# Testing substitutions in a minibinder against a DjlA domain protein

The target is a bacterial co-chaperone DjlA N-terminal domain-containing protein.

Target sequence: MTTENLQIISDMIAMAKADSHLHEREYHFILEVAKRLEISKEAVDELIENPLQEMVFSTELQRITQFHRLLLVMNVDEQTHFIEIDALRNYGLKLGIRPEAVEQILGEMGNYDGKLIPSERLVEIFKRFYN

Starting binder sequence: SEVKELLMALYAAFAFGPPNRLNKIYEALERGDYDEMERQADKIETDDPEQRRALREFRRAIRRAR

In silico complex, binder last:
């Protein structure tokens, strides 16, 4: 169980709780990801109570990938509220993602089923803002 | 570089899987160790078609860059 894996889950939980509720679909999604990262349900429940607040994503690709994860967590439920969008913008800044890239992704995601922008399109957008 | 761009695509395809092997691949890229990149990529197993495609393209890029 690595520091990176724990921070991945902690940030996903925080994103899912942006409106103060951890909805059942989001919780189950986070548990499925945690299982793949070898993080127990007990550890997830601990992170719900005690979030981690560290920058452990040391490379550009780790940071971009974390943003991608948070975007997908935001879109697990049917409703996307300004609170969730604002939280994602704040995470983008924390991760060093150019605001222009974040706004382009937010503007385009509505063109796709479930607001699930394809991985290939995300890569195209990030290439424009990261050399 | 083509290799770095395809590594970005690989990270995206495996966003919800363990990142440790991709991180090893990135470290190898930074030091120019294409043999290690290929060895690590060859250890990744998946049944997901998108992930298989991303791996195939990445392996091709490594071979072109040697």
């Amino acid at each position: 169980m690595t520091t990176e894996n724990l921070q991945i889950i902690s940030d996903m939980i925080a994103m899912a709780k942006a409106d103060s509720h951890l909805h059942e679909r989001e919780y189950h999604f986070i548990l499925e990801v945690a299982k793949r990262l070898e993080i127990s349900k007990e550890a997830v429940d601990e992170l719900i109570e005690n979030p981690l607040q560290e920058m452990v994503f040391s490379t550009e690709l780790q940071r971009i990938t974390q943003f991608h994860r948070l975007l997908l967590v935001m879109n697990v439920d049917e409703q996307t509220h300004f609170i969730e969008i604002d939280a994602l913008r704040n995470y983008g800044l924390k991760l060093g993602i150019r605001p222009e890239a974040v706004e382009q992704i937010l503007g385009e995601m509505g063109n796709y089923d479930g607001k699930l922008i394809p991985s290939e399109r995300l890569v195209e957008i990030f290439k424009r803002f990261y050399n | 570089s083509e290799v770095k761009e395809l590594l970005m695509a690989l990270y995206a395809a495996f966003a919800f899987g363990p990142p440790n092997r991709l991180n090893k691949i990135y470290e190898a890229l930074e030091r120019g160790d294409y043999d290690e990149m290929e060895r690590q990529a060859d250890k990744i197993e998946t049944d997901d078609p998108e992930q298989r495609r991303a791996l195939r393209e990445f392996r091709r890029a490594i071979r072109r860059a040697r």

Every structure and outcome here is a computed prediction, not a laboratory measurement.

## Mutant 1: P19L and N23Y

Do P19L and N23Y reduce the binder's predicted affinity?

Result: Yes, sharply. In the starting binder, Pro19 rests against target Glu4, and Asn23 hydrogen-bonds to target Glu4 and Gln62. Larger side chains may not fit this polar patch, but the mutant has no reliable modelled position to confirm that.

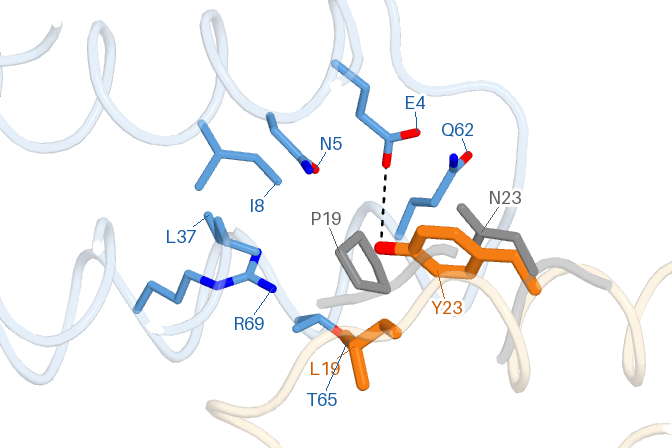
P19L and N23Y near target Glu4 and Gln62, with old side chains gray, new ones orange and target residues blue. In every panel, a dashed line is a polar contact in that particular model; the description keeps to bonds found in a majority of the models.

## Mutant 2: E5G and A9G

What do E5G and A9G do to binding?

Result: They greatly weaken predicted binding, and the binder's placement becomes uncertain. Glycine cannot replace the salt bridge from binder Glu5 to target Lys127, while binder Ala9 only grazes target Val123. Two flexible glycines may also destabilize the binder's first helix.

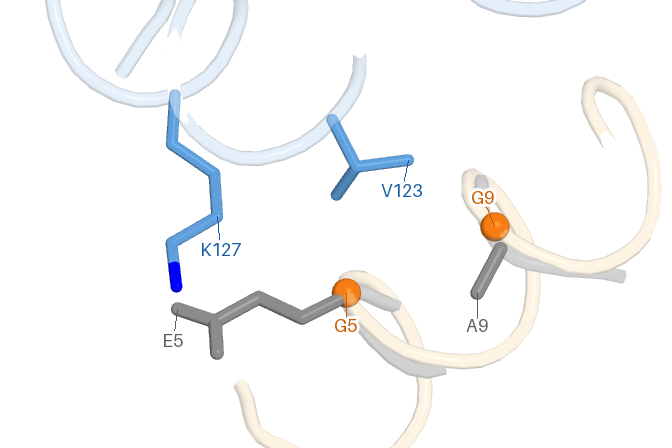
E5G and A9G overlaid on the starting pose, near target Val123 and Lys127.

## Mutant 3: A12N and N23R

Would A12N and N23R be a step backward?

Result: Yes, predicted binding is far worse, with no dependable bound structure. Binder Ala12 sits lightly against target His68, Ser119 and Val123, where asparagine may bury a polar group. Arginine may be too long to reproduce binder Asn23's hydrogen bonds.

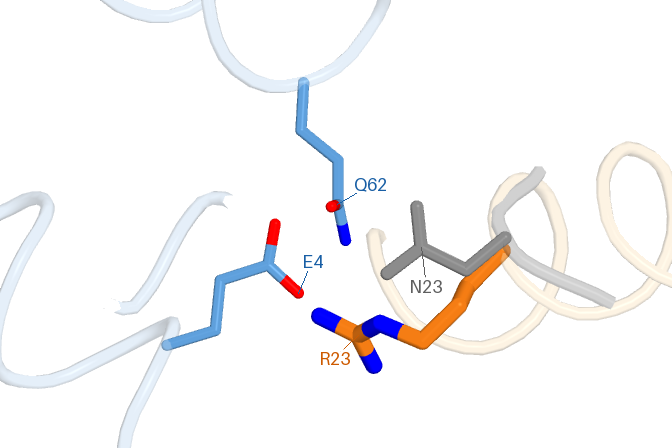
N23R overlaid on the starting pose, near target Glu4 and Gln62.

## Mutant 4: N23D and Y26G

Does the mutant with N23D and Y26G hold the target more tightly?

Result: Seemingly not; its predicted grip loosens greatly. No clear binding position emerges, but aspartate could repel target Glu4, and glycine removes the binder ring that lies against target Thr59 and Leu61.

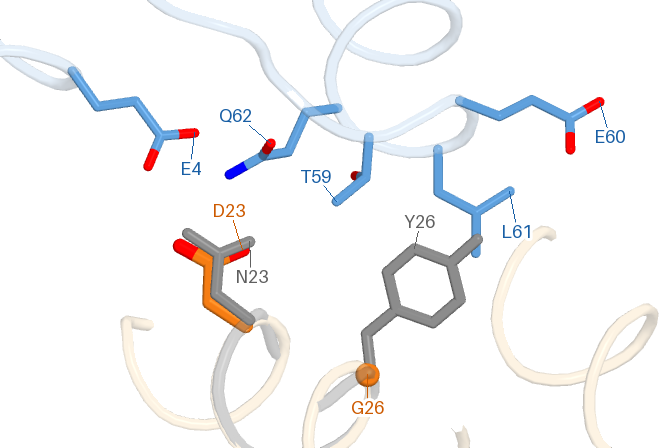
N23D and Y26G overlaid on the starting pose, near target Glu4, Thr59, Leu61 and Gln62.

## Mutant 5: F16E and R53Y

How should F16E with R53Y compare with the starting design?

Result: Binding is likely much impaired, and the complex cannot be modelled reliably. Binder Phe16 nestles among target Met12, Phe29, Val33, Arg69 and Leu72, a largely hydrophobic pocket that probably disfavors glutamate. Tyrosine also gives up binder Arg53's salt bridge to target Glu120.

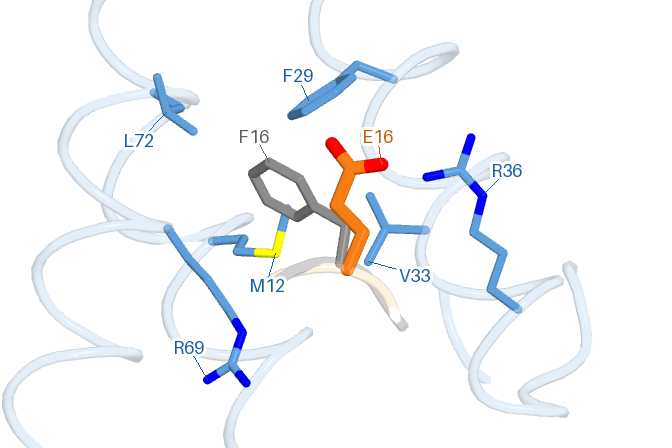
F16E overlaid on the starting pose, among target Met12, Phe29, Val33, Arg69 and Leu72.

## Mutant 6: K4N, F16L and N23S

Do K4N, F16L and N23S reduce predicted affinity?

Result: Yes, severely, leaving the binding arrangement unresolved. Asparagine lacks the charge for binder Lys4's salt bridge to target Glu60. Leucine may underfill the pocket, and serine may fall short of target Glu4 and Gln62.

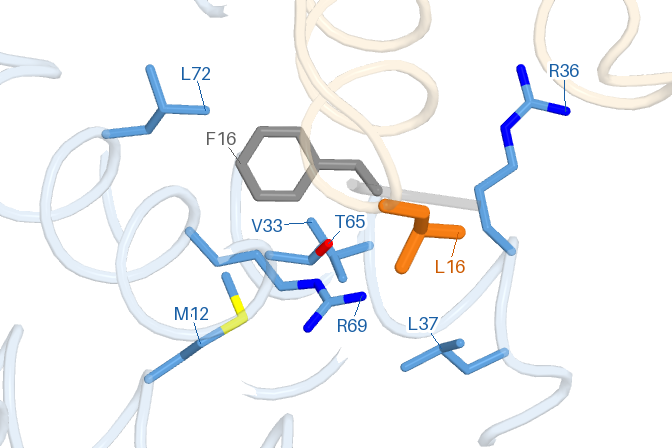
F16L near target Met12, Val33, Arg69 and Leu72.

## Mutant 7: M8I, Y11F and A15P

What do M8I, Y11F and A15P do to binding?

Result: They weaken predicted binding considerably. Binder Ile8 and Phe11 keep their predecessors' contacts, and Ile8 adds target Tyr130. Binder Pro15 retains a backbone hydrogen bond to target Arg69 while meeting His68 and Leu72. These contacts don't explain the drop, although elsewhere binder Lys4 loses its salt bridge and Pro19 trades target Glu4 for Leu37.

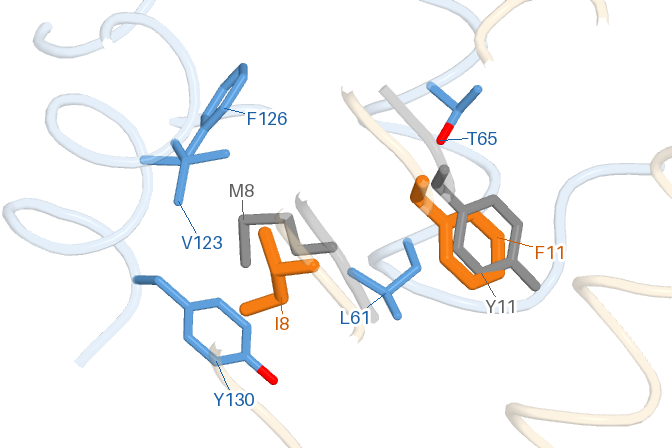
M8I and Y11F near target Leu61, Thr65, Val123 and Tyr130.

## Mutant 8: L6R and N20E

Would L6R and N20E set the binder back?

Result: No, they are a large predicted step forward. Neither original residue touches the target consistently. Now binder Glu20 contacts target Thr2 and hydrogen-bonds to target Asn5, while binder Arg6 just reaches the oppositely charged target Glu120. Either or both may help by extending the polar interface. This becomes the best design so far, and both substitutions carry forward.

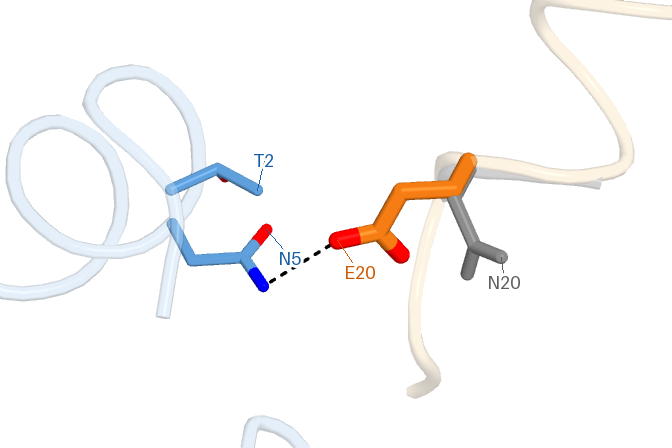
N20E beside target Thr2 and Asn5.

## Mutant 9: R6E, A15P and Y26G

How should R6E, A15P and Y26G fare against the best design so far?

Result: Binding is likely far weaker, with no trustworthy placement of the binder. Glutamate could repel target Glu120, proline restricts the binder's loop, and glycine has no side chain to offer target Thr59 and Leu61.

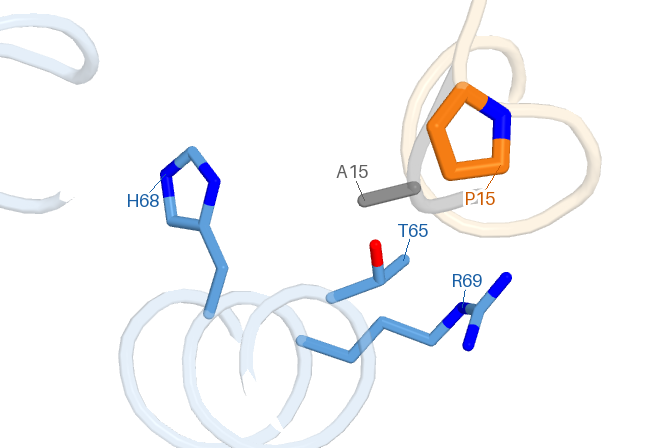
A15P near target Thr65, His68 and Arg69.

## Mutant 10: A15Y, F16I and P18D

Do A15Y, F16I and P18D lower predicted affinity?

Result: Yes, by a wide margin. Binder Tyr15 gains packing against target His68, Arg69 and Leu72, and binder Asp18 meets target Leu37. However, binder Ile16 touches only target Val33 and Arg36, abandoning most of the pocket, which plausibly outweighs those gains. Binder Glu20 also loses its hydrogen bond.

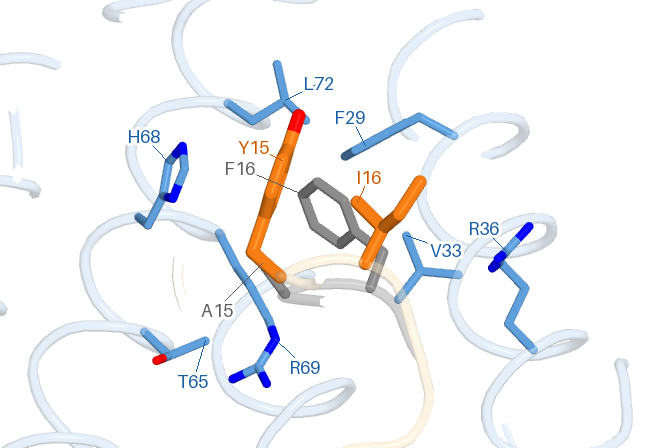
F16I and A15Y near target Val33, Arg36, His68, Arg69 and Leu72.

## Mutant 11: E5R, A12I and A15G

What do E5R, A12I and A15G do to binding?

Result: They weaken predicted binding markedly. Binder Arg5 puts positive charge beside target Lys127, probably turning attraction into repulsion. Binder Ile12 gains packing with target Ser119 and Leu122, and binder Gly15 keeps the backbone hydrogen bond, but binder Phe16 loses target Met12.

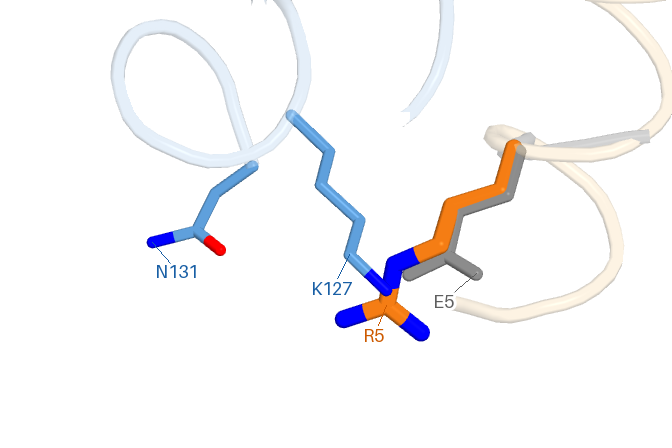
E5R near target Lys127 and Asn131.

## Mutant 12: E5D, M8L and A12M

Does the mutant with E5D, M8L and A12M hold on more tightly?

Result: Seemingly yes; its predicted grip improves. Binder Leu8 keeps target Leu61, Val123 and Phe126 and adds Ile64 and Tyr130. Binder Met12 settles against target His68, Ser119, Leu122 and Phe126, where alanine makes little contact. Binder Asp5 stays against target Lys127 but trades the salt bridge for a hydrogen bond to target Tyr130.

Fuller hydrophobic packing is a plausible cause, though no substitution is tested alone. All three carry forward into the new best design so far.

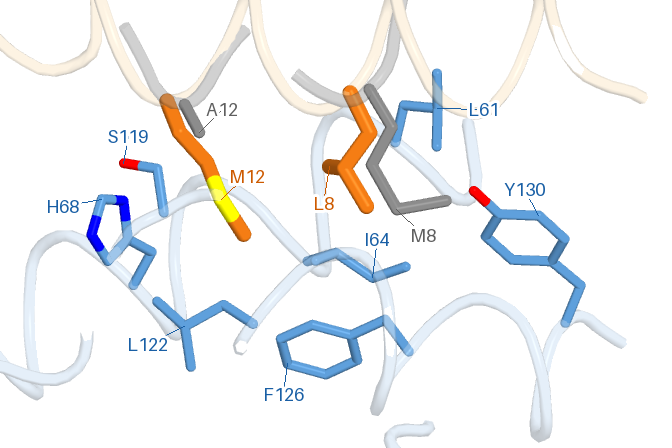
M8L and A12M among target Leu61, Ile64, His68, Leu122, Phe126 and Tyr130.

## Mutant 13: K4T and D5L

Would K4T and D5L be a step backward?

Result: Yes, predicted binding worsens. Binder Lys4 pairs with target Glu60 and lies along Leu61 and Tyr130, whereas threonine only brushes Leu61. Binder Leu5 still meets target Val123 and Lys127 but loses the hydrogen bond to Tyr130. Packing alone seems a poor replacement for these polar links.

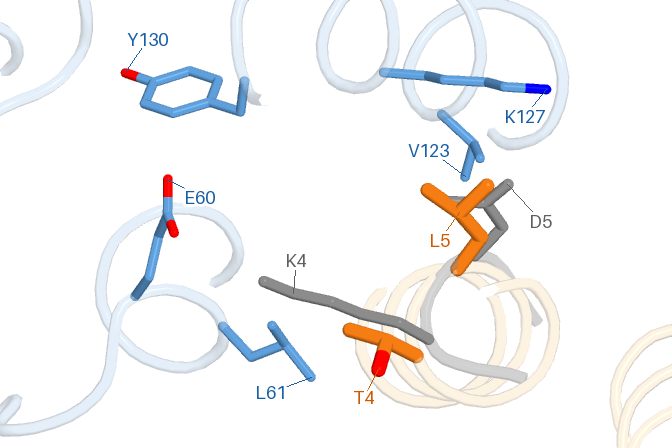
K4T and D5L near target Glu60, Leu61, Lys127 and Tyr130.

## Mutant 14: K4N, L8W and A15Y

Does the mutant with K4N, L8W and A15Y grip more firmly?

Result: Seemingly not; its modelled hold is much looser. Binder Trp8 additionally reaches target Glu60 and Lys127, and binder Tyr15 meets target His68 and Leu72. But binder Asn4 makes no lasting contact, Asp5 swaps its hydrogen bond for a salt bridge to target Lys127, and binder Arg6 loses its salt bridge to target Glu120. The added bulk may disturb neighboring polar pairs.

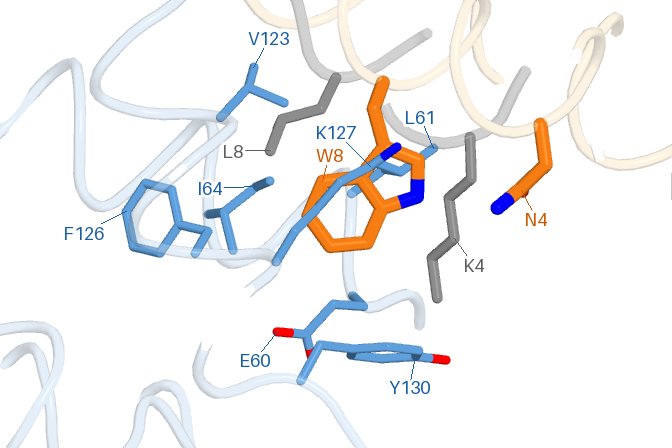
L8W and K4N near target Glu60, Leu61, Phe126, Lys127 and Tyr130.

## Mutant 15: D5E, M12A and N23D

How should D5E, M12A and N23D compare with the best design so far?

Result: Binding is likely much impaired. Binder Glu5 regains its salt bridge, but Ala12 surrenders methionine's packing. Binder Asp23 still hydrogen-bonds to target Gln62 while placing negative charge near target Glu4. Both the vacated space and the repulsion could contribute.

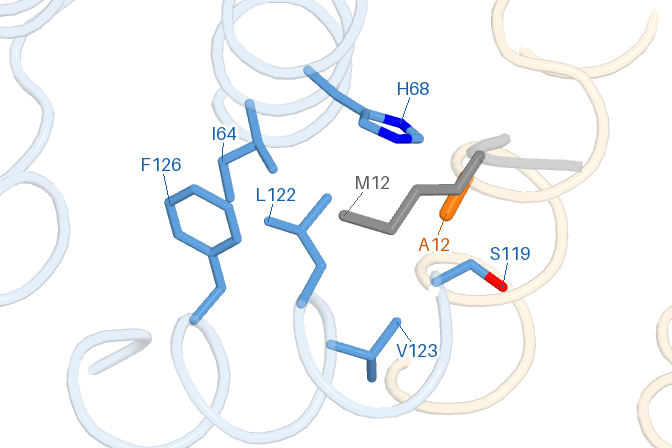
M12A near target His68, Ser119, Leu122 and Phe126.

## Mutant 16: F16W and Y26R

Do F16W and Y26R reduce predicted affinity?

Result: No, they leave it about the same. Binder Trp16 meets the same pocket residues as phenylalanine, and binder Arg26 lies against target Thr59 and Leu61 as tyrosine does. This preserved packing may explain the tolerance, even though binder Asn23 loses target Gln62. Neither substitution carries forward.

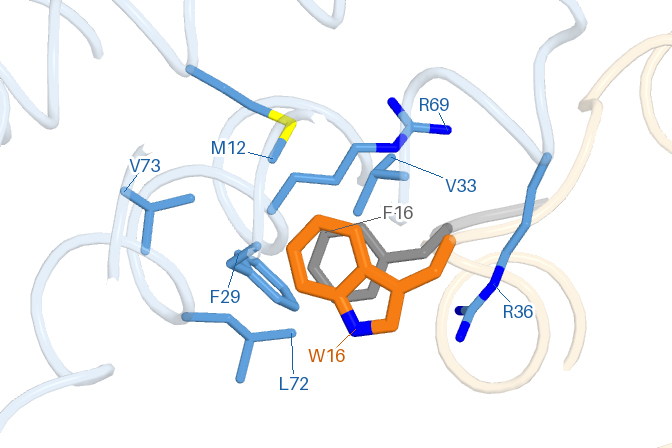
F16W among target Met12, Phe29, Val33, Arg69 and Leu72.

## What this target wants from a binder

The best design overall is mutant 12, carrying E5D, L6R, M8L, A12M and N20E. It is predicted to bind far better than the starting design.

Final binder sequence: SEVKDRLLALYMAFAFGPPERLNKIYEALERGDYDEMERQADKIETDDPEQRRALREFRRAIRRAR

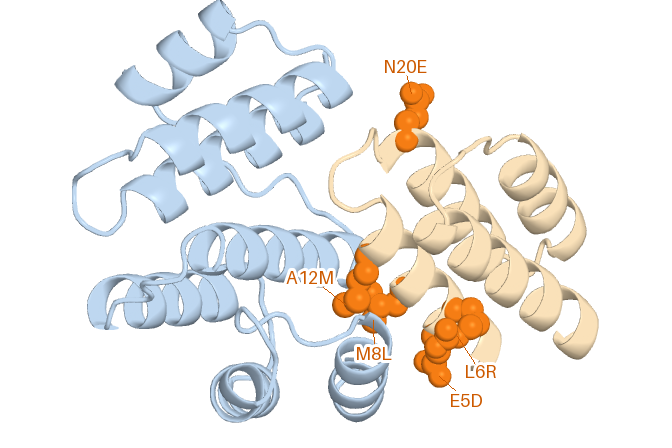
The final complex, with the target pale blue, the binder pale orange and side chains that differ from the start as orange spheres.

Because every mutant combines substitutions, preferences at single positions remain inferences. The predictions favor a hydrophobic face on the binder's first helix, where Leu7, Leu8, Tyr11 and Met12 cover the target surface around Leu61, Ile64, Leu122 and Phe126. Polar partners border it: binder Lys4, Asp5 and Arg6 pair with target Glu60, Tyr130 and Glu120, respectively.

In the binder's loop, they favor alanine at position 15, whose backbone bonds to target Arg69, and a large aromatic at 16 for the pocket around target Phe29. On the binder's second helix, they favor neutral, polar Asn23 beside target Glu4, and a side chain at 26 long enough to lie against target Thr59 and Leu61. Binder Glu20 arrives with a large predicted gain, though it is not among the final design's main contacts.

The predictions disfavor like charges beside target Glu4, Glu120 or Lys127, glycines in the binder's contacting helices, and smaller or charged replacements for binder Phe16. Extra contacts do not ensure better predicted binding when pocket packing or established polar pairs are lost along the way.